The target is NAD(P)H-hydrate epimerase from Rhodobacter capsulatus.

Target sequence: MTEILTSDDMRSLERAAIASGRASGLELMERAGAAVVEAIAEAWPDIRPPAVALRHAMILCGPGNNGGDGFVVARLLRRRGWKVTLYLYGEADRLPPDARANHDRWRRIGTIAPLPAAPDFSSADLVVDALFGLGLTRPLTGFGPIFAALASAGRPVLAIDLPSGRDADARADAAGWPSAPCSLAVTFHREKPAHAQLRAEGIGVIVKPIGL

Starting minibinder, 64 residues: KRKLTDEQLDEFDVLKQKSGGSEELSKAFSDAFGEPAYFYVKNDDPEEAEEYKKKFLKLVEKLK

Predicted starting complex, target first:
Amino acid sequence: MTEILTSDDMRSLERAAIASGRASGLELMERAGAAVVEAIAEAWPDIRPPAVALRHAMILCGPGNNGGDGFVVARLLRRRGWKVTLYLYGEADRLPPDARANHDRWRRIGTIAPLPAAPDFSSADLVVDALFGLGLTRPLTGFGPIFAALASAGRPVLAIDLPSGRDADARADAAGWPSAPCSLAVTFHREKPAHAQLRAEGIGVIVKPIGL
Amino acid sequence: KRKLTDEQLDEFDVLKQKSGGSEELSKAFSDAFGEPAYFYVKNDDPEEAEEYKKKFLKLVEKLK
Repeated sequence: MTEILTSDDMRSLERAAIASGRASGLELMERAGAAVVEAIAEAWPDIRPPAVALRHAMILCGPGNNGGDGFVVARLLRRRGWKVTLYLYGEADRLPPDARANHDRWRRIGTIAPLPAAPDFSSADLVVDALFGLGLTRPLTGFGPIFAALASAGRPVLAIDLPSGRDADARADAAGWPSAPCSLAVTFHREKPAHAQLRAEGIGVIVKPIGL
Repeated sequence: KRKLTDEQLDEFDVLKQKSGGSEELSKAFSDAFGEPAYFYVKNDDPEEAEEYKKKFLKLVEKLK
């Protein structure tokens, strides 16, 4: 039976693990990114690169630790032979420390472009939504063209934690917030209240252990 | 038991990118470190690719 955690409970659990020294924030982020890559292989086994063709992932990294997970995914997919296009929303010099460290690791082997207002997703075999995860407290503004482009392209979309724009705690006043289209959400350790809503909408949800 | 540090793995990632990869490099890496290595990277400059292939193999020898 899966226990459900609020966003505050999940943050408290992560902080306690870090404070105790049992895991660093970088270790947890690495495990999260590795779990996403595992989930990709499980959910879309025919995306795996064939001998002569490169599968193309487009990864949308946000300005926080959800974007940090996206940088880990980018590096691990590149290591597995994928072509990776990576966009960053926000400023690199304002990234939190763990996200910044993984941003810097990615930059050694790949490029980072600013997120366009209306990206072209037509070449993607998979889009990874790493814009915003558990911490959103207000509706997103200005993402309508991006979400419309995702919907129009019709490519599989994997959300890290939650489709960007969703309220992790499923509060009633967040019910109409704009959010990214999503094929599969991959969350860590435990489900959050919003994941039941995703399942009811026919969106896949996978919960991955990260050693908490 | 981990045999390579994060910094060493990052160095291999850079060398992989510049070498363009091959089955030879994948086998050398797997034989030395017991972990799979996937190389699906292209380099259109064959002299650069060969230079970095040699650097990759030298690093494997150094760290195994």

All structures and outcomes here are computed predictions, and none has been measured in an experiment.

Q: Is binding predicted to be tighter or looser after mutating the binder's aspartate 13 to tyrosine, lysine 16 to tyrosine and tyrosine 38 to tryptophan?

A: Looser. Two charged side chains on the first helix become aromatic, and a ring in the loop grows larger. Neither the starting design nor this mutant can be placed reliably on the target, so there are no contacts to explain the loss. The starting design remains the best design so far.

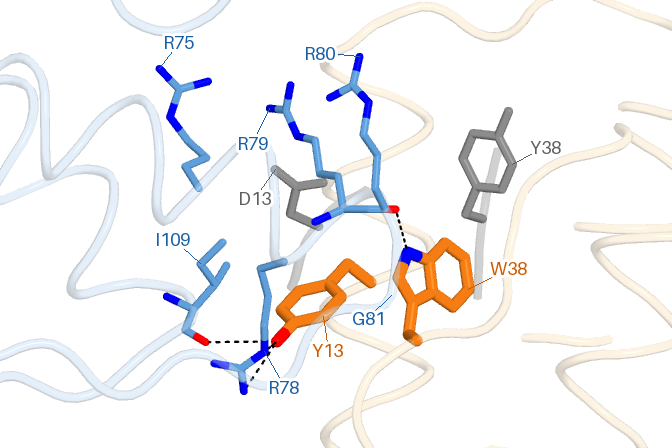
Binder aspartate 13 to tyrosine and tyrosine 38 to tryptophan, with old side chains in gray, new ones in orange, and target residues including Arg78, Arg79 and Ile109 in blue. The close-ups each come from a single predicted structure, whose polar contacts are dashed; a bond that most other predictions lack is treated as absent in the text.

Q: If we changed valine 14 to glutamate, tyrosine 38 to phenylalanine and glutamate 51 to lysine, would you expect a stronger or weaker binder?

A: Weaker, by prediction. The binder's first helix gains an acid, its loop loses a hydroxyl, and a charge reverses on its third helix. The binding geometry is still uncertain, and we cannot blame any one mutation.

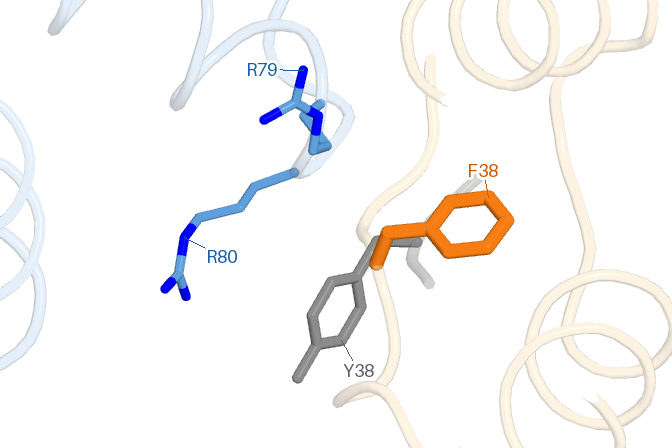
Binder tyrosine 38 to phenylalanine, shown with target Arg79 and Arg80.

Q: Tell me whether the binder gains or loses predicted affinity with leucine 9 to glutamate, aspartate 10 to glutamine and tyrosine 40 to isoleucine.

A: It loses predicted affinity. In effect, a negative charge moves back one place on the first helix at the expense of a hydrophobic side chain, while a loop aromatic becomes a branched aliphatic. No dependable interface emerges to tell us which matters.

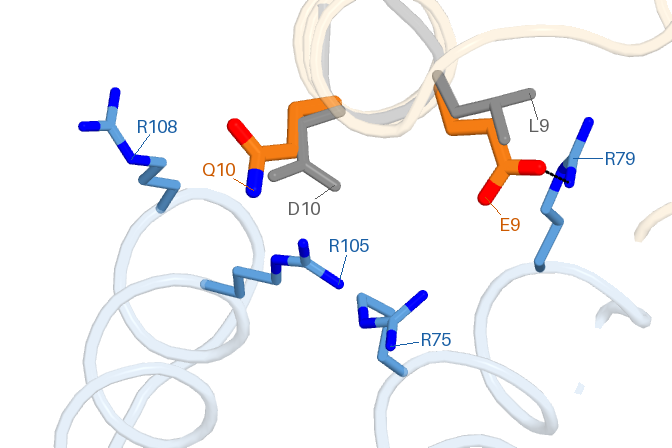
Binder leucine 9 to glutamate and aspartate 10 to glutamine, with target Arg75, Arg79, Arg105 and Arg108.

Q: Is changing the binder's glutamate 11 to tyrosine, glutamine 17 to asparagine and tyrosine 40 to glycine deleterious to modelled binding?

A: No, it is about neutral. The first helix trades an acid for a ring and has an amide shortened, and glycine should make the loop more flexible. The design still finds no clear seat on the target, so we keep the starting sequence.

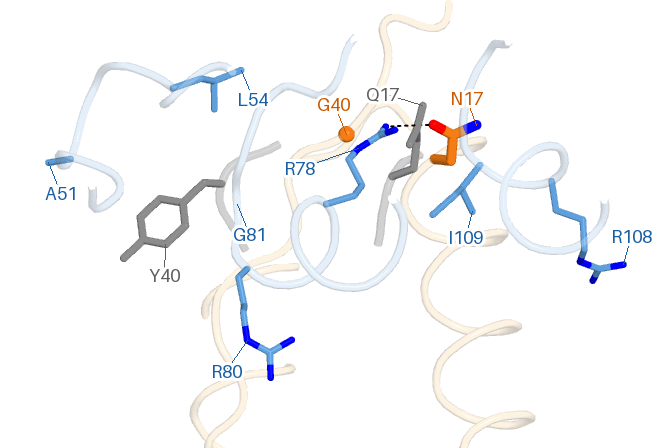
Binder glutamine 17 to asparagine and tyrosine 40 to glycine, with target Leu54, Arg78, Gly81 and Ile109.

Q: Tighter or looser predicted binding after taking the binder's valine 14 to glutamate, leucine 15 to isoleucine and lysine 16 to phenylalanine?

A: Looser. These are consecutive positions on the first helix. Isoleucine generally suits a helix less well than leucine, and the other mutations make the binder more negative, but without a trustworthy complex the cause stays open.

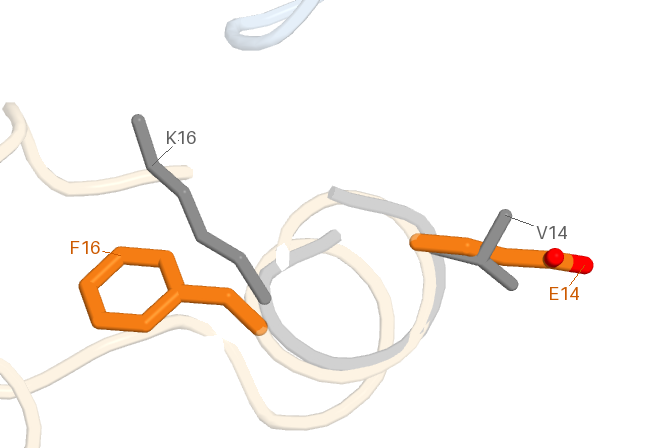
Binder valine 14 to glutamate and lysine 16 to phenylalanine, with the old binder overlaid on the new pose and no target residue near enough to draw.

Q: If the only mutation were tyrosine 38 to glutamate, would you call the result a stronger or weaker binder?

A: Weaker, as computed. An acid replaces an aromatic ring in the binder's loop, and no reliable contacts appear. Here we can assign the loss to one mutation, though only in the setting of the starting sequence.

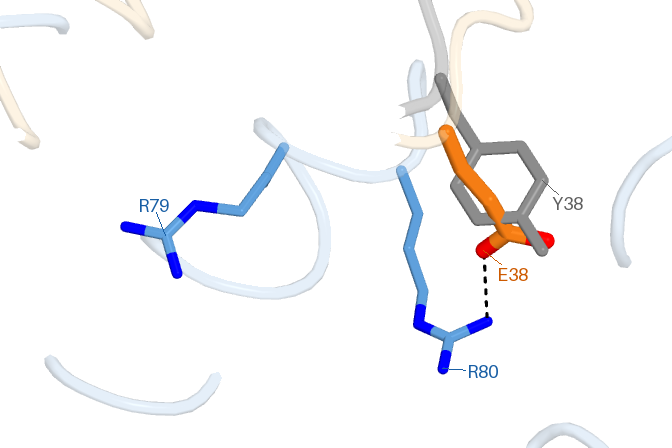
Binder tyrosine 38 to glutamate, alongside target Arg79 and Arg80.

Q: Does the binder gain or lose modelled affinity with leucine 15 to alanine, lysine 16 to leucine and tyrosine 40 to asparagine?

A: It loses modelled affinity. Hydrophobic bulk shifts one position along the first helix, and the loop receives a short amide. Where this mutant sits is too uncertain for us to say why it suffers.

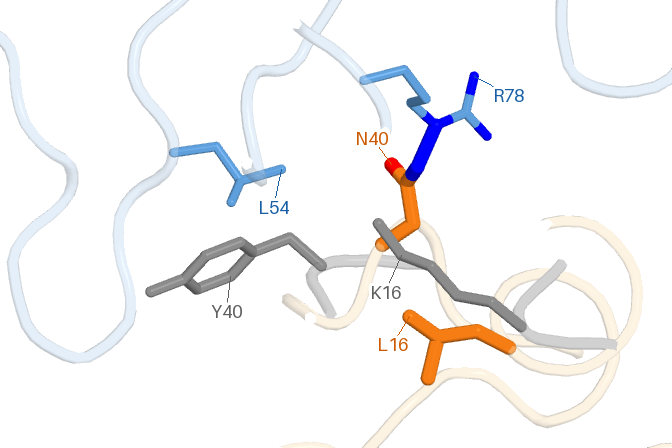
Binder lysine 16 to leucine and tyrosine 40 to asparagine, with target Leu54 and Arg78 and the old binder overlaid on the new pose.

Q: Is mutating the binder's aspartate 6 to leucine, lysine 16 to methionine and tyrosine 38 to phenylalanine deleterious to predicted binding?

A: No, it is roughly neutral. All three mutations, two on the first helix and one in the loop, make the binder more hydrophobic. That does not produce a defined interface, and none is carried forward.

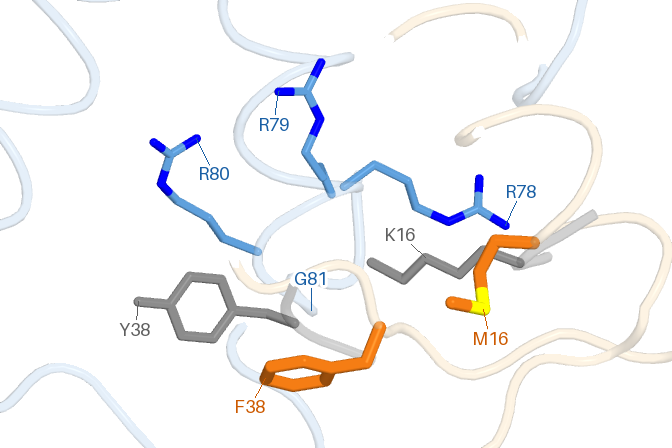
Binder lysine 16 to methionine and tyrosine 38 to phenylalanine, with target Arg78, Arg79, Arg80 and Gly81.

Q: Tighter or looser computed binding after changing the binder's lysine 16 to leucine, tyrosine 40 to asparagine and proline 46 to glutamate?

A: Looser. We have met the first two mutations together before, and now they accompany the loss of a proline in the third helix. The shared pair may be unhelpful, but it is not tested alone and no firm contacts support that inference.

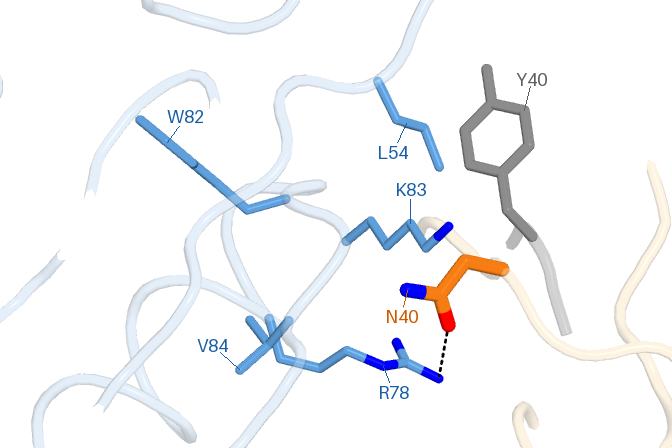
Binder tyrosine 40 to asparagine, with target Leu54, Arg78 and Trp82 and the old binder superimposed on the new pose.

Q: If we mutated phenylalanine 39 to methionine, would you expect a stronger or weaker binder?

A: Weaker, in the prediction. A rigid ring in the binder's loop gives way to a flexible, still hydrophobic chain. The placement remains unresolved and offers no explanation.

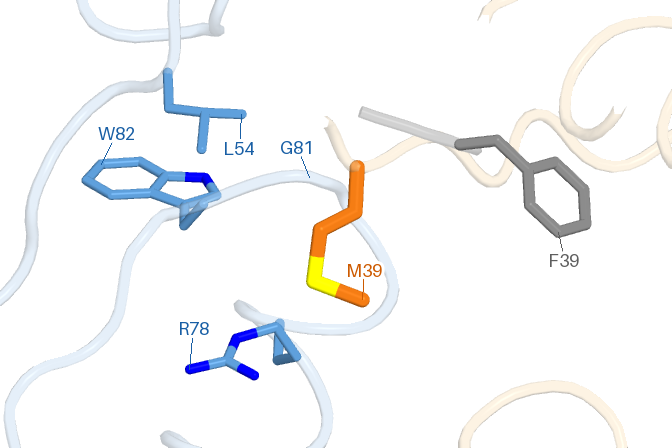
Binder phenylalanine 39 to methionine, with target Leu54, Arg78, Gly81 and Trp82.

Q: Tell me whether the binder gains or loses affinity with glutamine 17 to phenylalanine.

A: Neither; predicted affinity is essentially unchanged. The first helix exchanges a hydrogen-bonding amide for a ring, with no identifiable target partner for either. The starting design is still the best design so far.

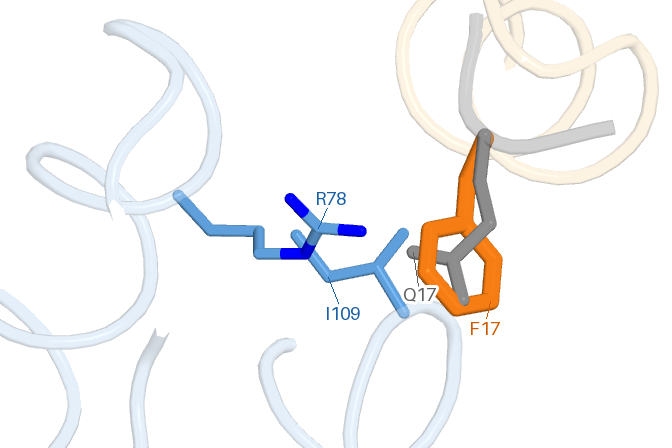
Binder glutamine 17 to phenylalanine, shown with target Arg78 and Ile109.

Q: Is changing the binder's alanine 37 to tyrosine, tyrosine 40 to glutamine and valine 41 to threonine deleterious to predicted binding?

A: No; it is highly advantageous, and we now have a complex clear enough to read. In the binder's loop, Tyr37 lies against target Arg79. Binder Gln40 rests on target Leu54 and Gly81 and uses its backbone to hydrogen-bond to target Arg78, which binder Thr41 only grazes.

An aromatic ring makes a good partner for arginine's long chain and flat charged group, offering a surface that alanine lacks. Glutamine may fit at position 40 more easily than bulky tyrosine. These are inferences, and the credit belongs to the three mutations together. This mutant becomes the best design so far.

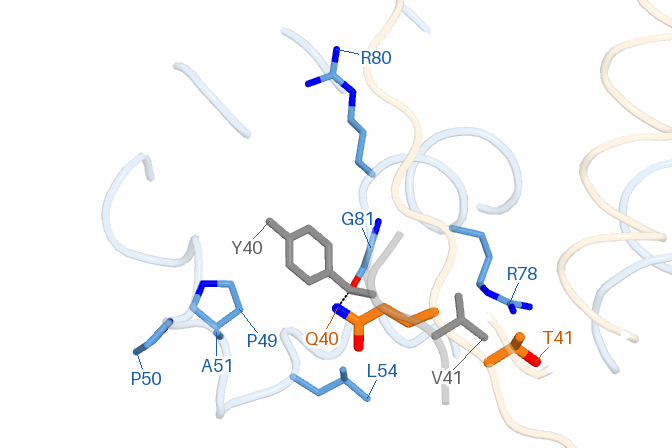
Binder tyrosine 40 to glutamine and valine 41 to threonine, with target Leu54, Arg78, Arg80 and Gly81.

Q: With that loop in place, is predicted binding tighter or looser after mutating the binder's glutamine 17 to phenylalanine?

A: Far looser. From the first helix, binder Gln17 hydrogen-bonds to target Arg78 and leans on target Ile109. Phenylalanine cannot make that bond, and the mutant loses its defined position on the target. The same mutation is neutral in the starting design, perhaps because there is no settled interface there to disrupt. We keep glutamine.

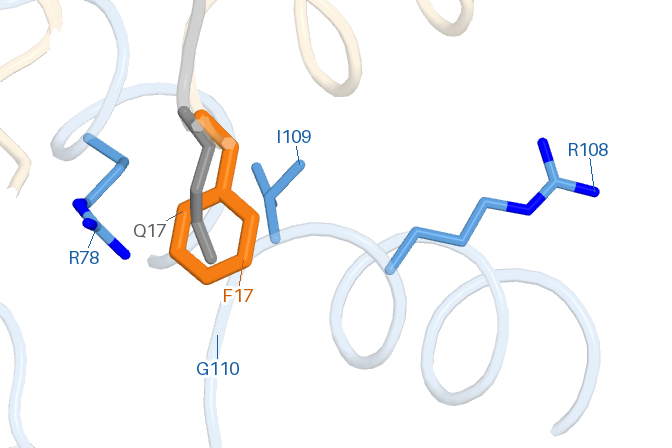
Binder glutamine 17 to phenylalanine, with target Arg78, Arg108, Ile109 and Gly110.

Q: If we combined glutamine 17 to phenylalanine, tyrosine 38 to glutamate and phenylalanine 39 to methionine, would you expect a stronger or weaker binder?

A: Slightly stronger, as modelled. Binder Phe17 keeps the contact with target Ile109 but gives up the hydrogen bond to target Arg78. Binder Glu38 does what tyrosine did, resting on target Arg80 and bonding backbone to backbone with target Arg79, and its charge may suit these basic neighbors. At binder position 39, phenylalanine touched target Arg78, Arg79 and Ile109; methionine keeps the Arg78 packing and adds a main-chain hydrogen bond with Arg79.

Since binder Phe17 alone is so damaging in this background, the two loop mutations together must offset it, possibly by seating the backbone better. Yet each hurts the starting design, so their value depends on context. All three mutations go into the best design so far.

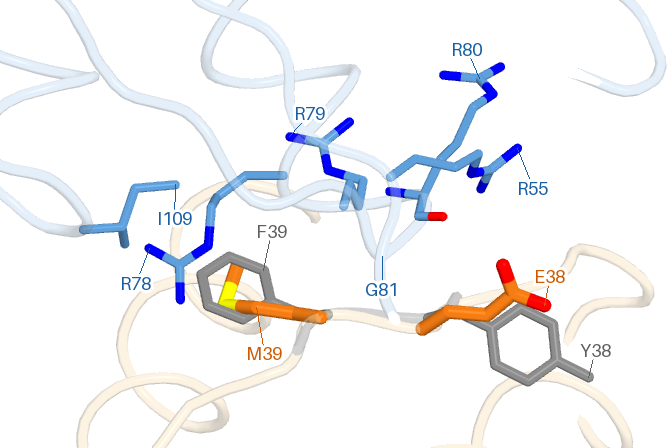
Binder tyrosine 38 to glutamate and phenylalanine 39 to methionine, with target Arg78, Arg79, Arg80 and Ile109.

Q: Tell me whether the binder gains or loses predicted affinity on returning phenylalanine 17 to glutamine.

A: It gains predicted affinity. Binder Gln17 touches target Ile109 as the ring did, but also hydrogen-bonds to that residue's backbone and to target Arg78. An amide can both donate and accept hydrogen bonds, which probably explains its advantage here. Elsewhere, binder Asp6 settles against target Arg105, and binder Met39 against target Arg79. This is now the best design so far.

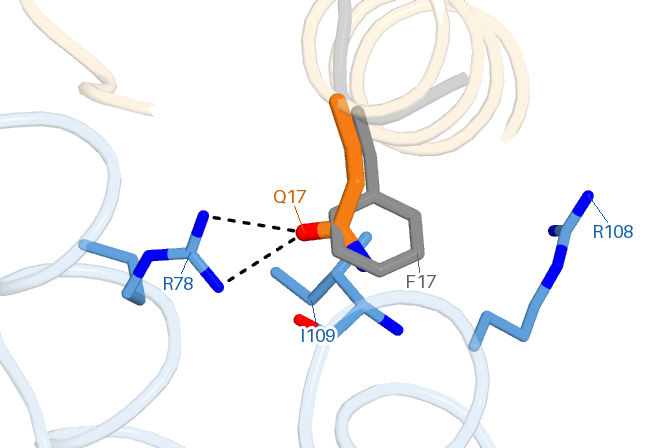
Binder phenylalanine 17 to glutamine, alongside target Arg78, Arg108 and Ile109.

Q: Is changing the binder's valine 14 to glutamate, glutamate 38 to tyrosine and methionine 39 to tyrosine deleterious to computed binding?

A: Yes, severely deleterious. Beforehand, binder Val14 sits against target Arg108, while binder Glu38 and Met39 hold the backbone of target Arg79. Afterward, no reliable arrangement survives. Tyrosine at position 38 has supported this interface before, so suspicion leans toward the other two mutations, but we cannot separate them. We keep none.

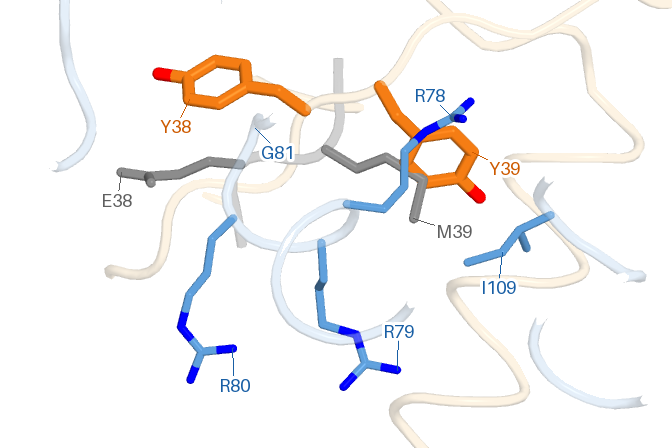
Binder glutamate 38 to tyrosine and methionine 39 to tyrosine, with target Arg78, Arg79, Arg80 and Ile109.

Q: Tighter or looser predicted binding after mutating the binder's aspartate 6 to leucine, glutamine 17 to phenylalanine and lysine 58 to glutamate?

A: Neither, really. Binder Asp6 forms a salt bridge with target Arg105 but also lies near the like charge of target Glu30. Leucine gives up both the attraction and the repulsion, and rests against Glu30. Binder Phe17 again keeps its contact with target Ile109 without glutamine's hydrogen bonds. Position 58, on the binder's third helix, makes no lasting target contact either way.

Binder Leu9 now reaches target Arg79, while binder Met39 and Gln40 lose their packing against target Arg79 and Gly81, respectively. Gains and losses plausibly cancel, and the best design so far stands.

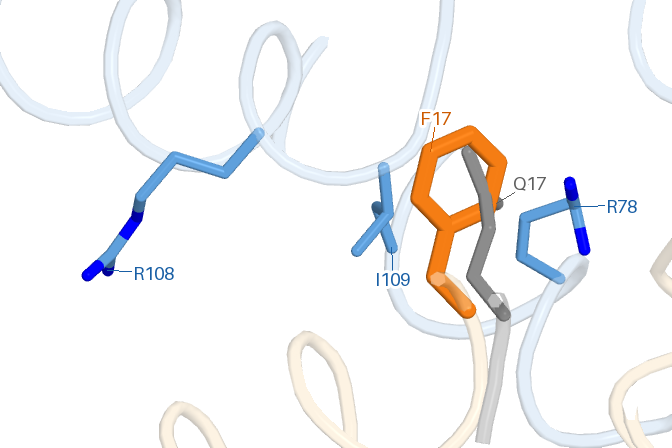
Binder glutamine 17 to phenylalanine, with target Arg78, Arg108 and Ile109.

Q: If we changed aspartate 6 to glutamine, tyrosine 37 to proline and threonine 41 to valine, would you call the result a stronger or weaker binder?

A: Much weaker, by prediction, and it can no longer be placed with confidence. Glutamine lacks the charge that binder Asp6 offers target Arg105. Proline removes the aromatic ring lying on target Arg79 and constrains the loop's backbone. Valine removes a hydroxyl where the binder only brushes target Arg78. Because the previous mutant tolerates losing Asp6, proline is a reasonable suspect, though an unproven one. We discard this mutant.

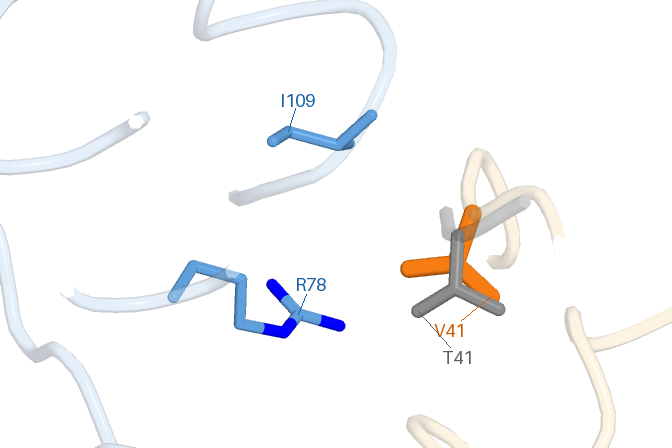
Binder threonine 41 to valine, with target Arg78 and Ile109 and the old binder overlaid on the new pose.

The best design overall is the one obtained by restoring glutamine 17. It differs from the start only in the binder's loop, at Tyr37, Glu38, Met39, Gln40 and Thr41. Its predicted binding is far better than the starting design's, although confidence in the modelled interface is only moderate.

Final sequence: KRKLTDEQLDEFDVLKQKSGGSEELSKAFSDAFGEPYEMQTKNDDPEEAEEYKKKFLKLVEKLK

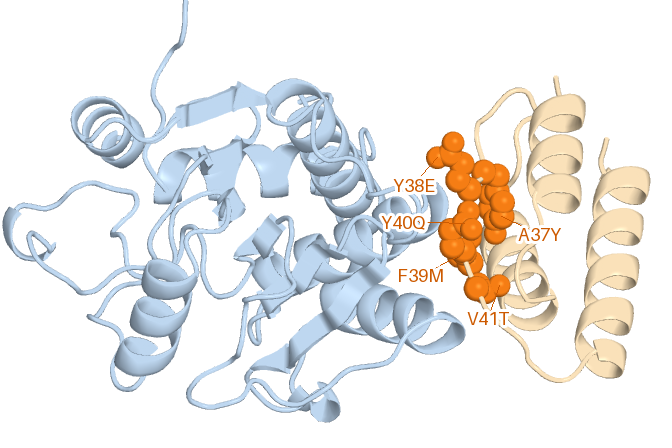
The whole final complex, with the target in pale blue, the binder in pale orange and side chains that differ from the start as orange spheres.

The predictions favor a binder that meets this arginine-rich site with an acidic helix and a closely fitted loop. On the helix, binder Asp6 forms a salt bridge with target Arg105, binder Asp10 with target Arg79 and Arg105, and binder Asp13 with target Arg79. Position 6 looks negotiable, perhaps because target Glu30 is nearby. A small hydrophobic valine at binder position 14 lies against target Arg108. Position 17 prefers glutamine to phenylalanine once the interface is established, apparently for its hydrogen bonds to target Arg78 and the backbone of target Ile109.

In the binder's loop, the favored combination is an aromatic ring at 37 against target Arg79, an acid at 38 beside target Arg80, a flexible hydrophobic chain at 39 over target Arg78 and Arg79, and glutamine at 40 against target Leu54 and Gly81, with threonine at 41 on the margin. The loop's hydrogen bonds to the target come from its backbone, so its shape probably matters as much as its side chains, and these residues are best treated as a set.

The predictions argue against glutamate at binder position 14, proline at 37 and tyrosine at 39, though each appears only alongside other mutations. They also give no support to simply making the binder more hydrophobic, or to installing its Glu38 or Met39 without the rest of the loop.